Nanobody binding to a glucitol/sorbitol-specific IIA component

A surface that mixes aromatic and aliphatic side chains with charged ones poses a double problem: a binder has to cover the greasy parts closely while leaving each charge either a partner or access to water. Such a site, on the glucitol/sorbitol-specific IIA component of a phosphotransferase system from Negativicutes, was the target for a 116-residue nanobody. All structures and outcomes described here were computed from predicted interfaces, and none was measured.

Target sequence: MIIVKYRVAFTAIGDFALQLLQTRGSLIIFDKDVPYAYENMVLSHTKGDLKEDVAPGDTVLIAEREYTVARVGADANKNLRTHGHATLLFAESDDSEELRPGEILLTGARFPRIMVGDLLEIF

Starting nanobody: QLQLVESGGGLVQAGGSLRLSCTASGSTFLMGWFRQGPGKEREFVAYILVDSGSTYYADSVKGRFTISRDNAKNTLYLQMNSLKSEDTAVYYCAASGPRSIFFEVWGKGTRVTVSS

In silico complex, binder last:
């Protein structure tokens, strides 16, 4: 049986968040307590409960698109449990570039197309 | 390793103007200004995205402060007009490196005092 590690719904999209996805390949997510300076750069989501650590090989579904976790930064699981915070990096393949502690590298063919109400799920 | 050096702080009368500068020693993506007033937590003032030039301001400074950047000098500016006593603070320049979208590098700060 596949265990759902994390399931949340997006509740708000910062004015620059999708621009950053297109130009930098990154998406910042938070459930609450977003620092004011970052409000326009992040996607807000509902509070989730991370059942198990995110690990390489996990599947991430974002707005009906599937991605594979390639690497997980040293602080990513703690940050997800604390404030639902992560920086998702999107690449076509794992390039071995050094990962910042709060980052999760996802591999997949296309950037997600996200609207308020869409789900983020990790298995 | 990215370093930020602020200048331009000082004493100014209410209603006056002041321009802060911050020179970065390397490539940046996100640059901005924060401030910490007496007895207060550090608060966001403004930022600029280096690639696009897009800017964002805290509500408390909109219309009075203008953030800008000289790409050739790798220098960030904050033009502060119509200064009020509540603008009294230590102002910090902050930046990300070219591959980050977080404010990870901070200057030592420059003191601005607005007298009535």
């Amino acid at each position: 049986m596949i265990i759902v590690k994390y399931r949340v719904a997006f509740t708000a999209i910062g004015d620059f968040a999708l621009q950053l996805l297109q130009t930098r390949g990154s998406l910042i997510i938070f459930d609450k307590d977003v620092p004011y300076a970052y409000e326009n750069m992040v996607l807000s989501h509902t509070k989730g409960d991370l059942k198990e650590d995110v690990a390489p090989g996990d599947t991430v579904l974002i707005a009906e698109r599937e991605y594979t976790v390639a690497r997980v930064g040293a602080d990513a699981n703690k940050n997800l449990r604390t404030h639902g915070h992560a920086t998702l990096l999107f690449a076509e393949s794992d390039d071995s570039e050094e990962l910042r502690p709060g980052e999760i590298l996802l591999t997949g063919a296309r950037f997600p197309r996200i609207m308020v109400g869409d789900l983020l799920e990790i298995f | 390793q990215l370093q930020l050096v602020e200048s331009g702080g000082g004493l100014v009368q209410a209603g006056g103007s002041l321009r802060l500068s911050c020179t970065a020693s390397g490539s940046t993506f996100l640059m901005g200004w924060f401030r910490q007033g007496p007895g207060k937590e550090r608060e966001f003032v403004a930022y600029i995205l280096v690639d696009s030039g897009s800017t964002y301001y805290a509500d408390s400074v909109k219309g009075r402060f203008t953030i800008s950047r000289d790409n050739a000098k790798n220098t960030l500016y904050l033009q502060m007009n119509s200064l009020k006593s509540e603008d009294t603070a230590v102002y910090y320049c902050a930046a990300s490196g070219p591959r980050s979208i977080f404010f990870e590098v901070w200057g030592k700060g420059t003191r601005v005092t607005v007298s009535s």

Residues are numbered sequentially along each chain, with no antibody numbering scheme. In the starting model, the binder's Tyr47, Leu49 and Ser54 gathered around target Phe16, and its Phe34 and Phe44 lay against target Ala37. The binder loop from Pro98 to Glu104 supplied both hydrophobic contacts and salt bridges. A script chose the mutations, applying each set to the best design so far.

Next to the starting nanobody, the Phe102Leu variant was predicted to bind about equally well. Phenylalanine had rested against target Ile28, Tyr38 and His85, and the smaller leucine kept Ile28 and Tyr38. Elsewhere, the salt bridge from binder Asp51 to target Arg24 disappeared. An aromatic ring seemed dispensable at position 102, but the mutation was not kept.

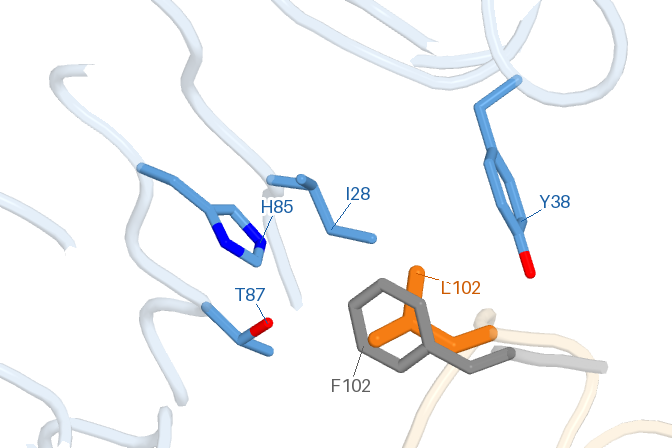
Phe102Leu, with the old side chain in gray, the new one in orange, and target Ile28, Tyr38, His85 and Thr87 in blue. These views use one predicted model apiece and draw its polar contacts as dashes; a bond that most other predictions lack is treated as absent in the text.

For Ile101Leu with Phe102Leu, the model expected binding to fall. Binder Ile101 had touched target Leu20 and Ile28, and the double mutant could not be placed reliably on the target. Since Phe102Leu alone had been neutral, the cost probably came from moving the side-chain branch at position 101, or from the two leucines together. Neither was retained.

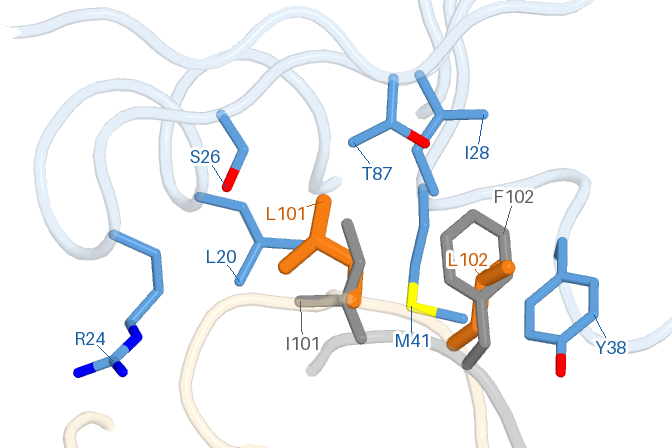
Ile101Leu and Phe102Leu, shown with target residues including Leu20, Ile28, Tyr38 and Met41.

Introducing Ser54Arg into the binder decreased its predicted affinity. The small serine had sat against target Phe16, while the arginine variant had no dependable binding geometry. A long, charged side chain may have been hard to accommodate among the binder residues around that ring, and serine stayed.

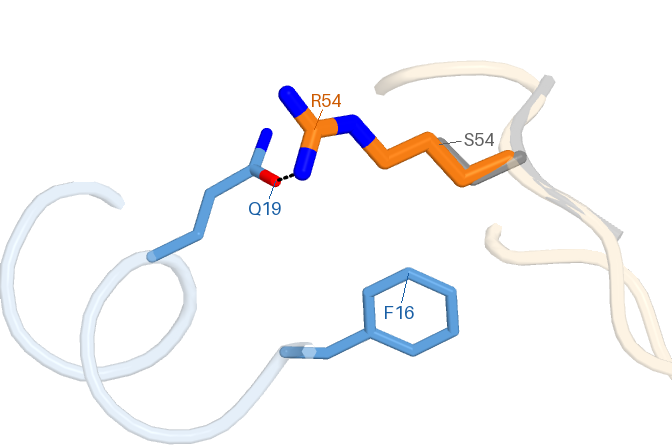
Ser54Arg beside target Phe16 and Gln19.

When Ser100Tyr was introduced, modelled binding held steady. The serine had only grazed target Arg24 and Arg100, whereas tyrosine lay against Arg100, a common pairing for an aromatic ring. The salt bridge between binder Asp51 and target Arg24 was lost, however, which may have offset the new contact. The starting nanobody remained the best design so far.

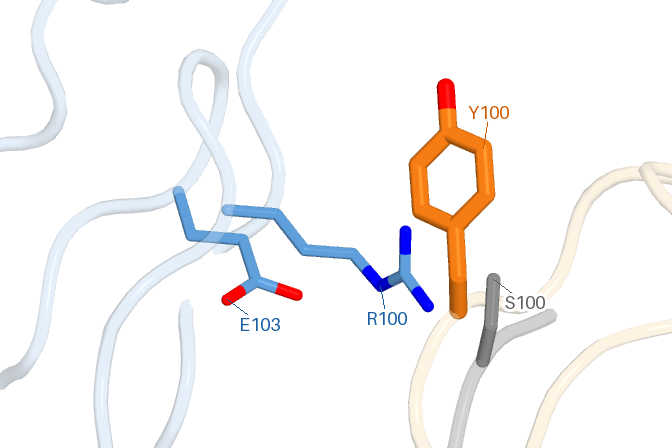
Ser100Tyr with target Arg100 and Glu103.

For predicted binding, Leu30Arg together with Ser100Tyr was detrimental. Binder Leu30 had made a hydrophobic contact with target Met41, and the variant's position on the target became uncertain. Ser100Tyr had been tolerated alone, so the likelier cause was a charge placed beside the nonpolar methionine. The pair was dropped.

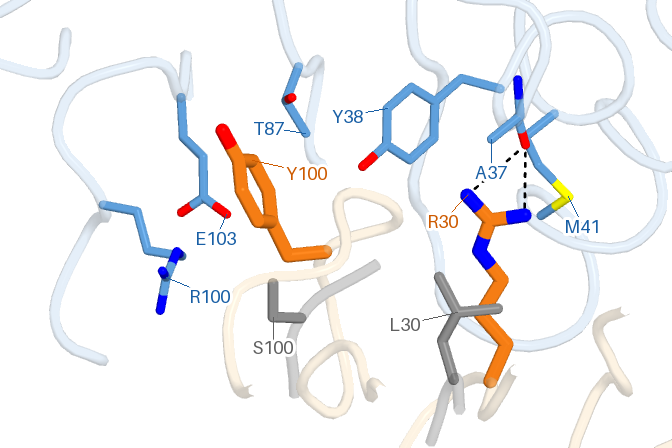
Leu30Arg and Ser100Tyr, with target residues including Tyr38, Met41 and Arg100.

Compared with the best design so far, the variant carrying Pro98Asn and Glu104Val was predicted to bind worse. Binder Pro98 had formed a backbone hydrogen bond to target Arg24, and binder Glu104 a salt bridge with target Arg100. No trustworthy complex emerged after the change. Losing proline's rigidity or glutamate's charge could each have mattered, and both original residues stayed.

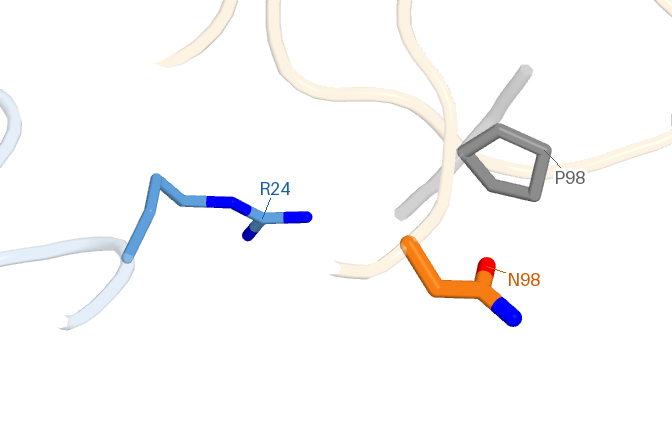
Pro98Asn next to target Arg24.

For Tyr56Arg with Phe102Gly, binding was expected to weaken. Binder Tyr56 had leaned on target Asn40, and glycine removed the whole side chain that had covered target Ile28, Tyr38 and His85. The model could not settle on a placement. Uncovering that largely hydrophobic patch was a plausible cause, although the arginine's part could not be separated, and the design was discarded.

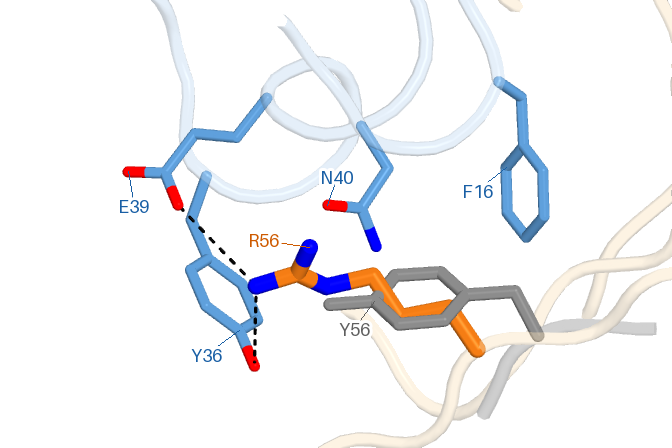
Tyr56Arg among target Phe16, Tyr36, Glu39 and Asn40.

Introducing Pro98Arg left the computed affinity essentially unchanged. The hydrogen bond to target Arg24 survived, as a backbone contact can when the side chain is swapped. Binder Asp51 lost its salt bridge to that same arginine, and binder Arg99 came near the like charge of target Arg71. Proline itself appeared inessential here, but the mutation was not adopted.

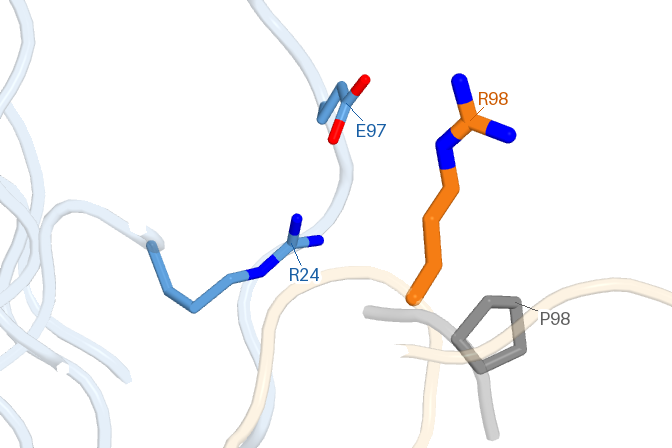
Pro98Arg with target Arg24 and Glu97.

When Arg99Tyr was introduced, predicted binding declined. The arginine had formed a salt bridge with target Glu97, which a neutral tyrosine could not reproduce, and the variant was not docked with any certainty. This suggested that the acidic target loop favored a positive partner, and Arg99 was kept.

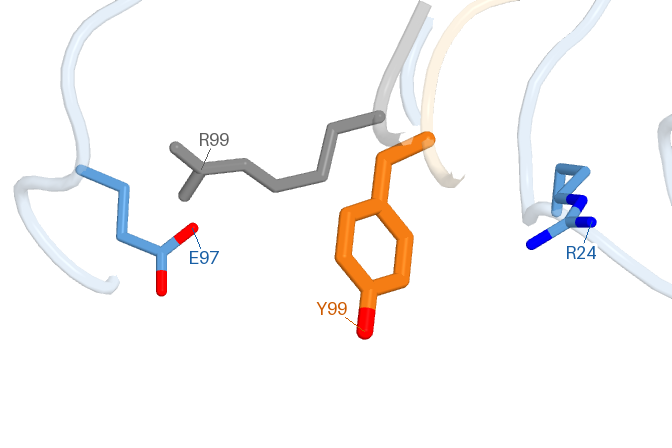
Arg99Tyr with target Arg24 and Glu97.

In the model, Tyr56Ser combined with Phe103Ser was detrimental to binding. Binder Tyr56 had contacted target Asn40, while binder Phe103 had both packed against target Tyr38 and made a backbone hydrogen bond to it. The variant's binding mode was unresolved. Trading these rings for small polar groups probably removed useful packing, though neither mutation was tested alone. Both were rejected.

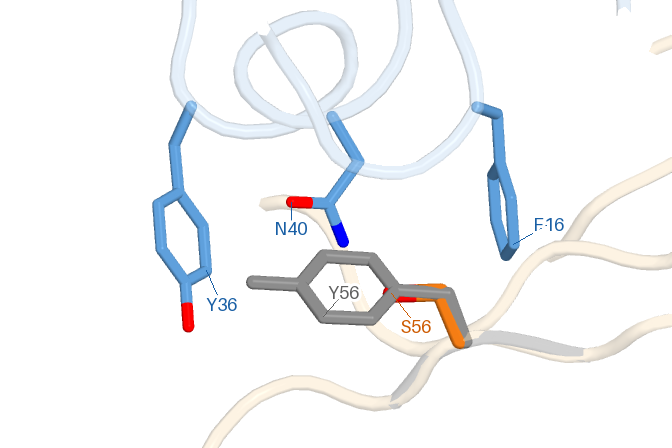
Tyr56Ser, with the variant laid onto the earlier design's pose, near target Phe16, Tyr36 and Asn40.

Next to the best design so far, the variant with Leu30Val and Gly97Tyr was predicted to bind better. Valine preserved the contact with target Met41, and neither glycine nor tyrosine at binder position 97 touched the target consistently. Binder Phe102 even lost its contact with target Ile28, so the contacts did not explain the gain. A change in loop shape or stiffness was one possibility. Both mutations were carried forward.

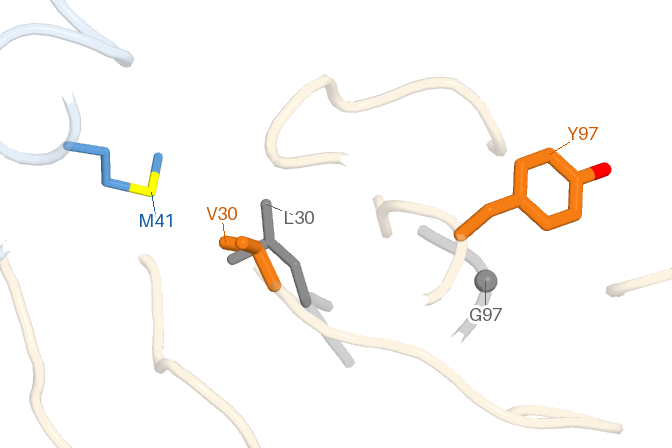
Leu30Val and Gly97Tyr, shown with target Met41.

For Thr55Val with Ile101Ala, the model expected binding to rise. Binder Thr55 had only brushed target Phe16, and valine made no lasting contact. Binder Ile101, which by then lay against target Ile28, Tyr38 and Met41, gave way to an alanine touching only Met41. New hydrogen bonds joined the backbone of binder Thr28 to target Arg24, binder Tyr47 to target Asn40, and binder Asp51 to target Thr23, while binder Tyr56 no longer rested on Asn40. The smaller residue may have let the nanobody seat more closely, although the credit could not be divided. Both mutations joined the best design so far.

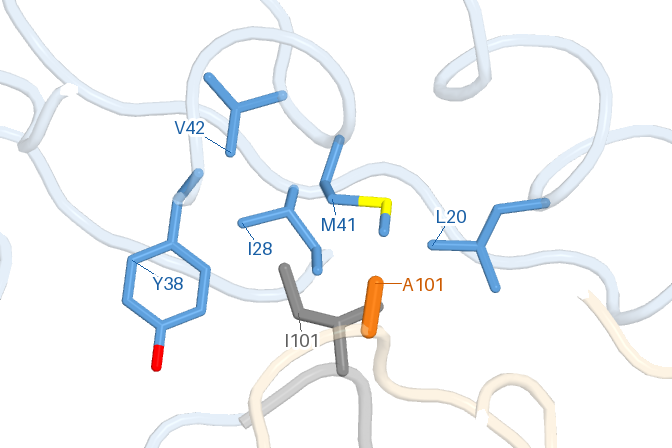
Ile101Ala among target Leu20, Ile28, Tyr38, Met41 and Val42.

Introducing Phe102Leu into this updated binder increased its predicted affinity. Phenylalanine had been touching target Ile28, Phe30, Tyr38, Val42 and His85, and leucine retained Ile28, Phe30 and Tyr38. Target Arg100 changed partners, gaining a hydrogen bond from binder Tyr97 and losing its salt bridge with binder Glu104. The same mutation had been neutral in the starting nanobody, so its value apparently depended on the intervening changes. This time it was kept.

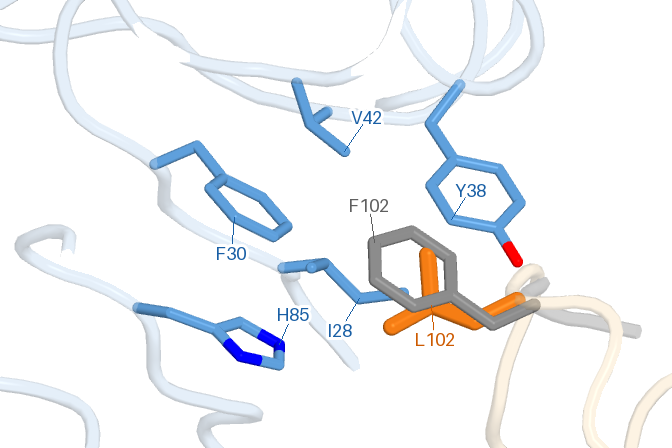
Phe102Leu among target Ile28, Phe30, Tyr38, Val42 and His85.

When Pro98Arg and Ala101Gln were introduced together, modelled binding declined sharply. Binder Pro98 had held its backbone hydrogen bond to target Arg24, and binder Ala101 had touched target Met41, but the variant had no reliable placement. Pro98Arg had been harmless earlier, albeit in a different background, which pointed tentatively to the larger, polar glutamine in a tight hydrophobic spot. Neither was carried forward.

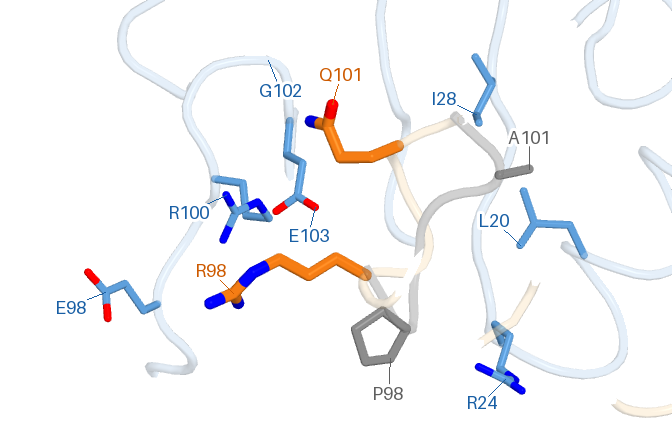
Ala101Gln and Pro98Arg, with the variant laid onto the earlier design's pose, near target residues including Leu20, Arg24, Ile28 and Arg100.

For computed binding, Val30Gly with Ser100Gly was strongly detrimental. Binder Val30 had rested on target Met41, and binder Ser100 had lightly touched target Leu20 and Ile28. With the glycines, the model found no convincing arrangement of the complex. Lost packing on the methionine and added loop flexibility were both reasonable explanations, and the pair was set aside.

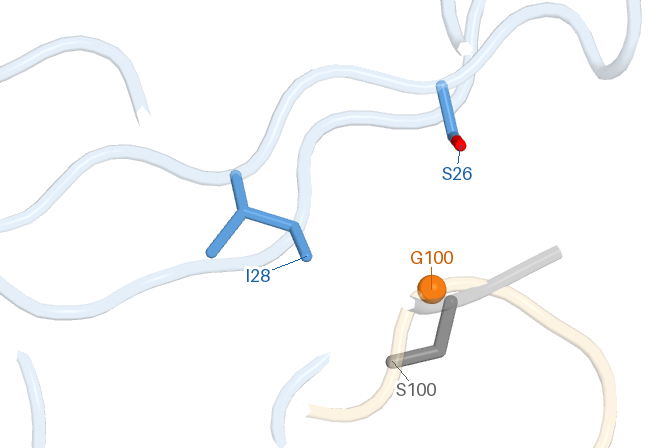
Ser100Gly beside target Ser26 and Ile28.

Against the best design so far, the variant with Ser100Thr and Ala101Ile was predicted to bind far worse. Threonine, like serine, hardly met the target, grazing its Ile28 and Thr87. Isoleucine reached beyond target Met41 to Ile28, Tyr38 and Val42, and binder Glu104 regained its salt bridge with target Arg100. Yet the hydrogen bonds from binder Tyr47 to target Asn40 and from binder Tyr97 to target Arg100 vanished. Bulk at position 101 may have added local contact at the expense of the wider fit, though threonine could have contributed. Both mutations were rejected.

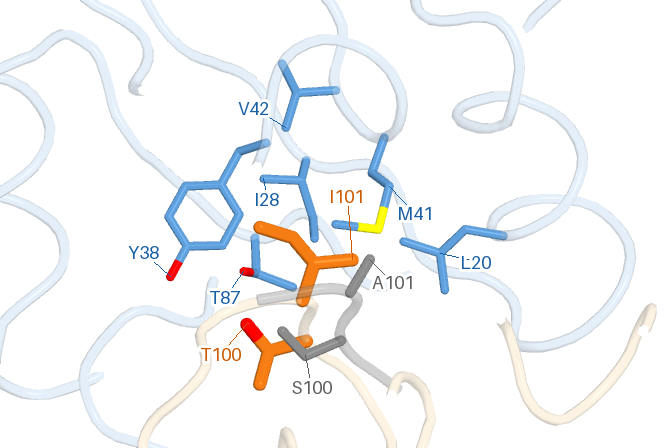
Ala101Ile and Ser100Thr, with target residues including Ile28, Tyr38, Met41 and Thr87.

The best design overall carried Leu30Val, Thr55Val, Gly97Tyr, Ile101Ala and Phe102Leu. It was predicted to bind far better than the starting nanobody, with moderate confidence in its modelled interface.

Final nanobody: QLQLVESGGGLVQAGGSLRLSCTASGSTFVMGWFRQGPGKEREFVAYILVDSGSVYYADSVKGRFTISRDNAKNTLYLQMNSLKSEDTAVYYCAASYPRSALFEVWGKGTRVTVSS

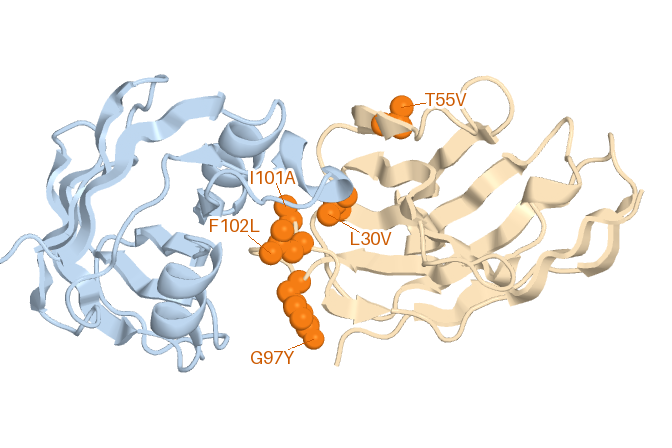
The whole final complex, with the target in pale blue, the binder in pale orange, and side chains that differ from the start as orange spheres.

Taken together, the predictions favored a closely fitted hydrophobic center. In the final model, binder Tyr47 and Leu49 covered target Phe16 and Met41, binder Phe29 lay on target Leu20, and binder Phe34 and Phe44 met target Ala37. Compact nonpolar residues, Val30 and Ala101 of the binder, suited target Met41, while binder Leu102 and Phe103 packed around target Tyr38. Polar partners surrounded this center: binder Arg99 paired with target Glu97 and Glu103, binder Asp51 with target Thr23 and Arg24, and binder Tyr97 with target Arg100. The binder's backbone at positions 28 and 98 also held target Arg24.

The predictions disfavored arginine at binder position 54 and tyrosine in place of the positive charge at 99. Less directly, since these mutations came in pairs, they argued against charge or glycine at 30, stripping the large side chains from 56, 102 and 103, and enlarging the alanine at 101. At positions 101 and 102, the favored designs used smaller hydrophobic residues that touched less of the target and were accompanied by new hydrogen bonds elsewhere in the interface.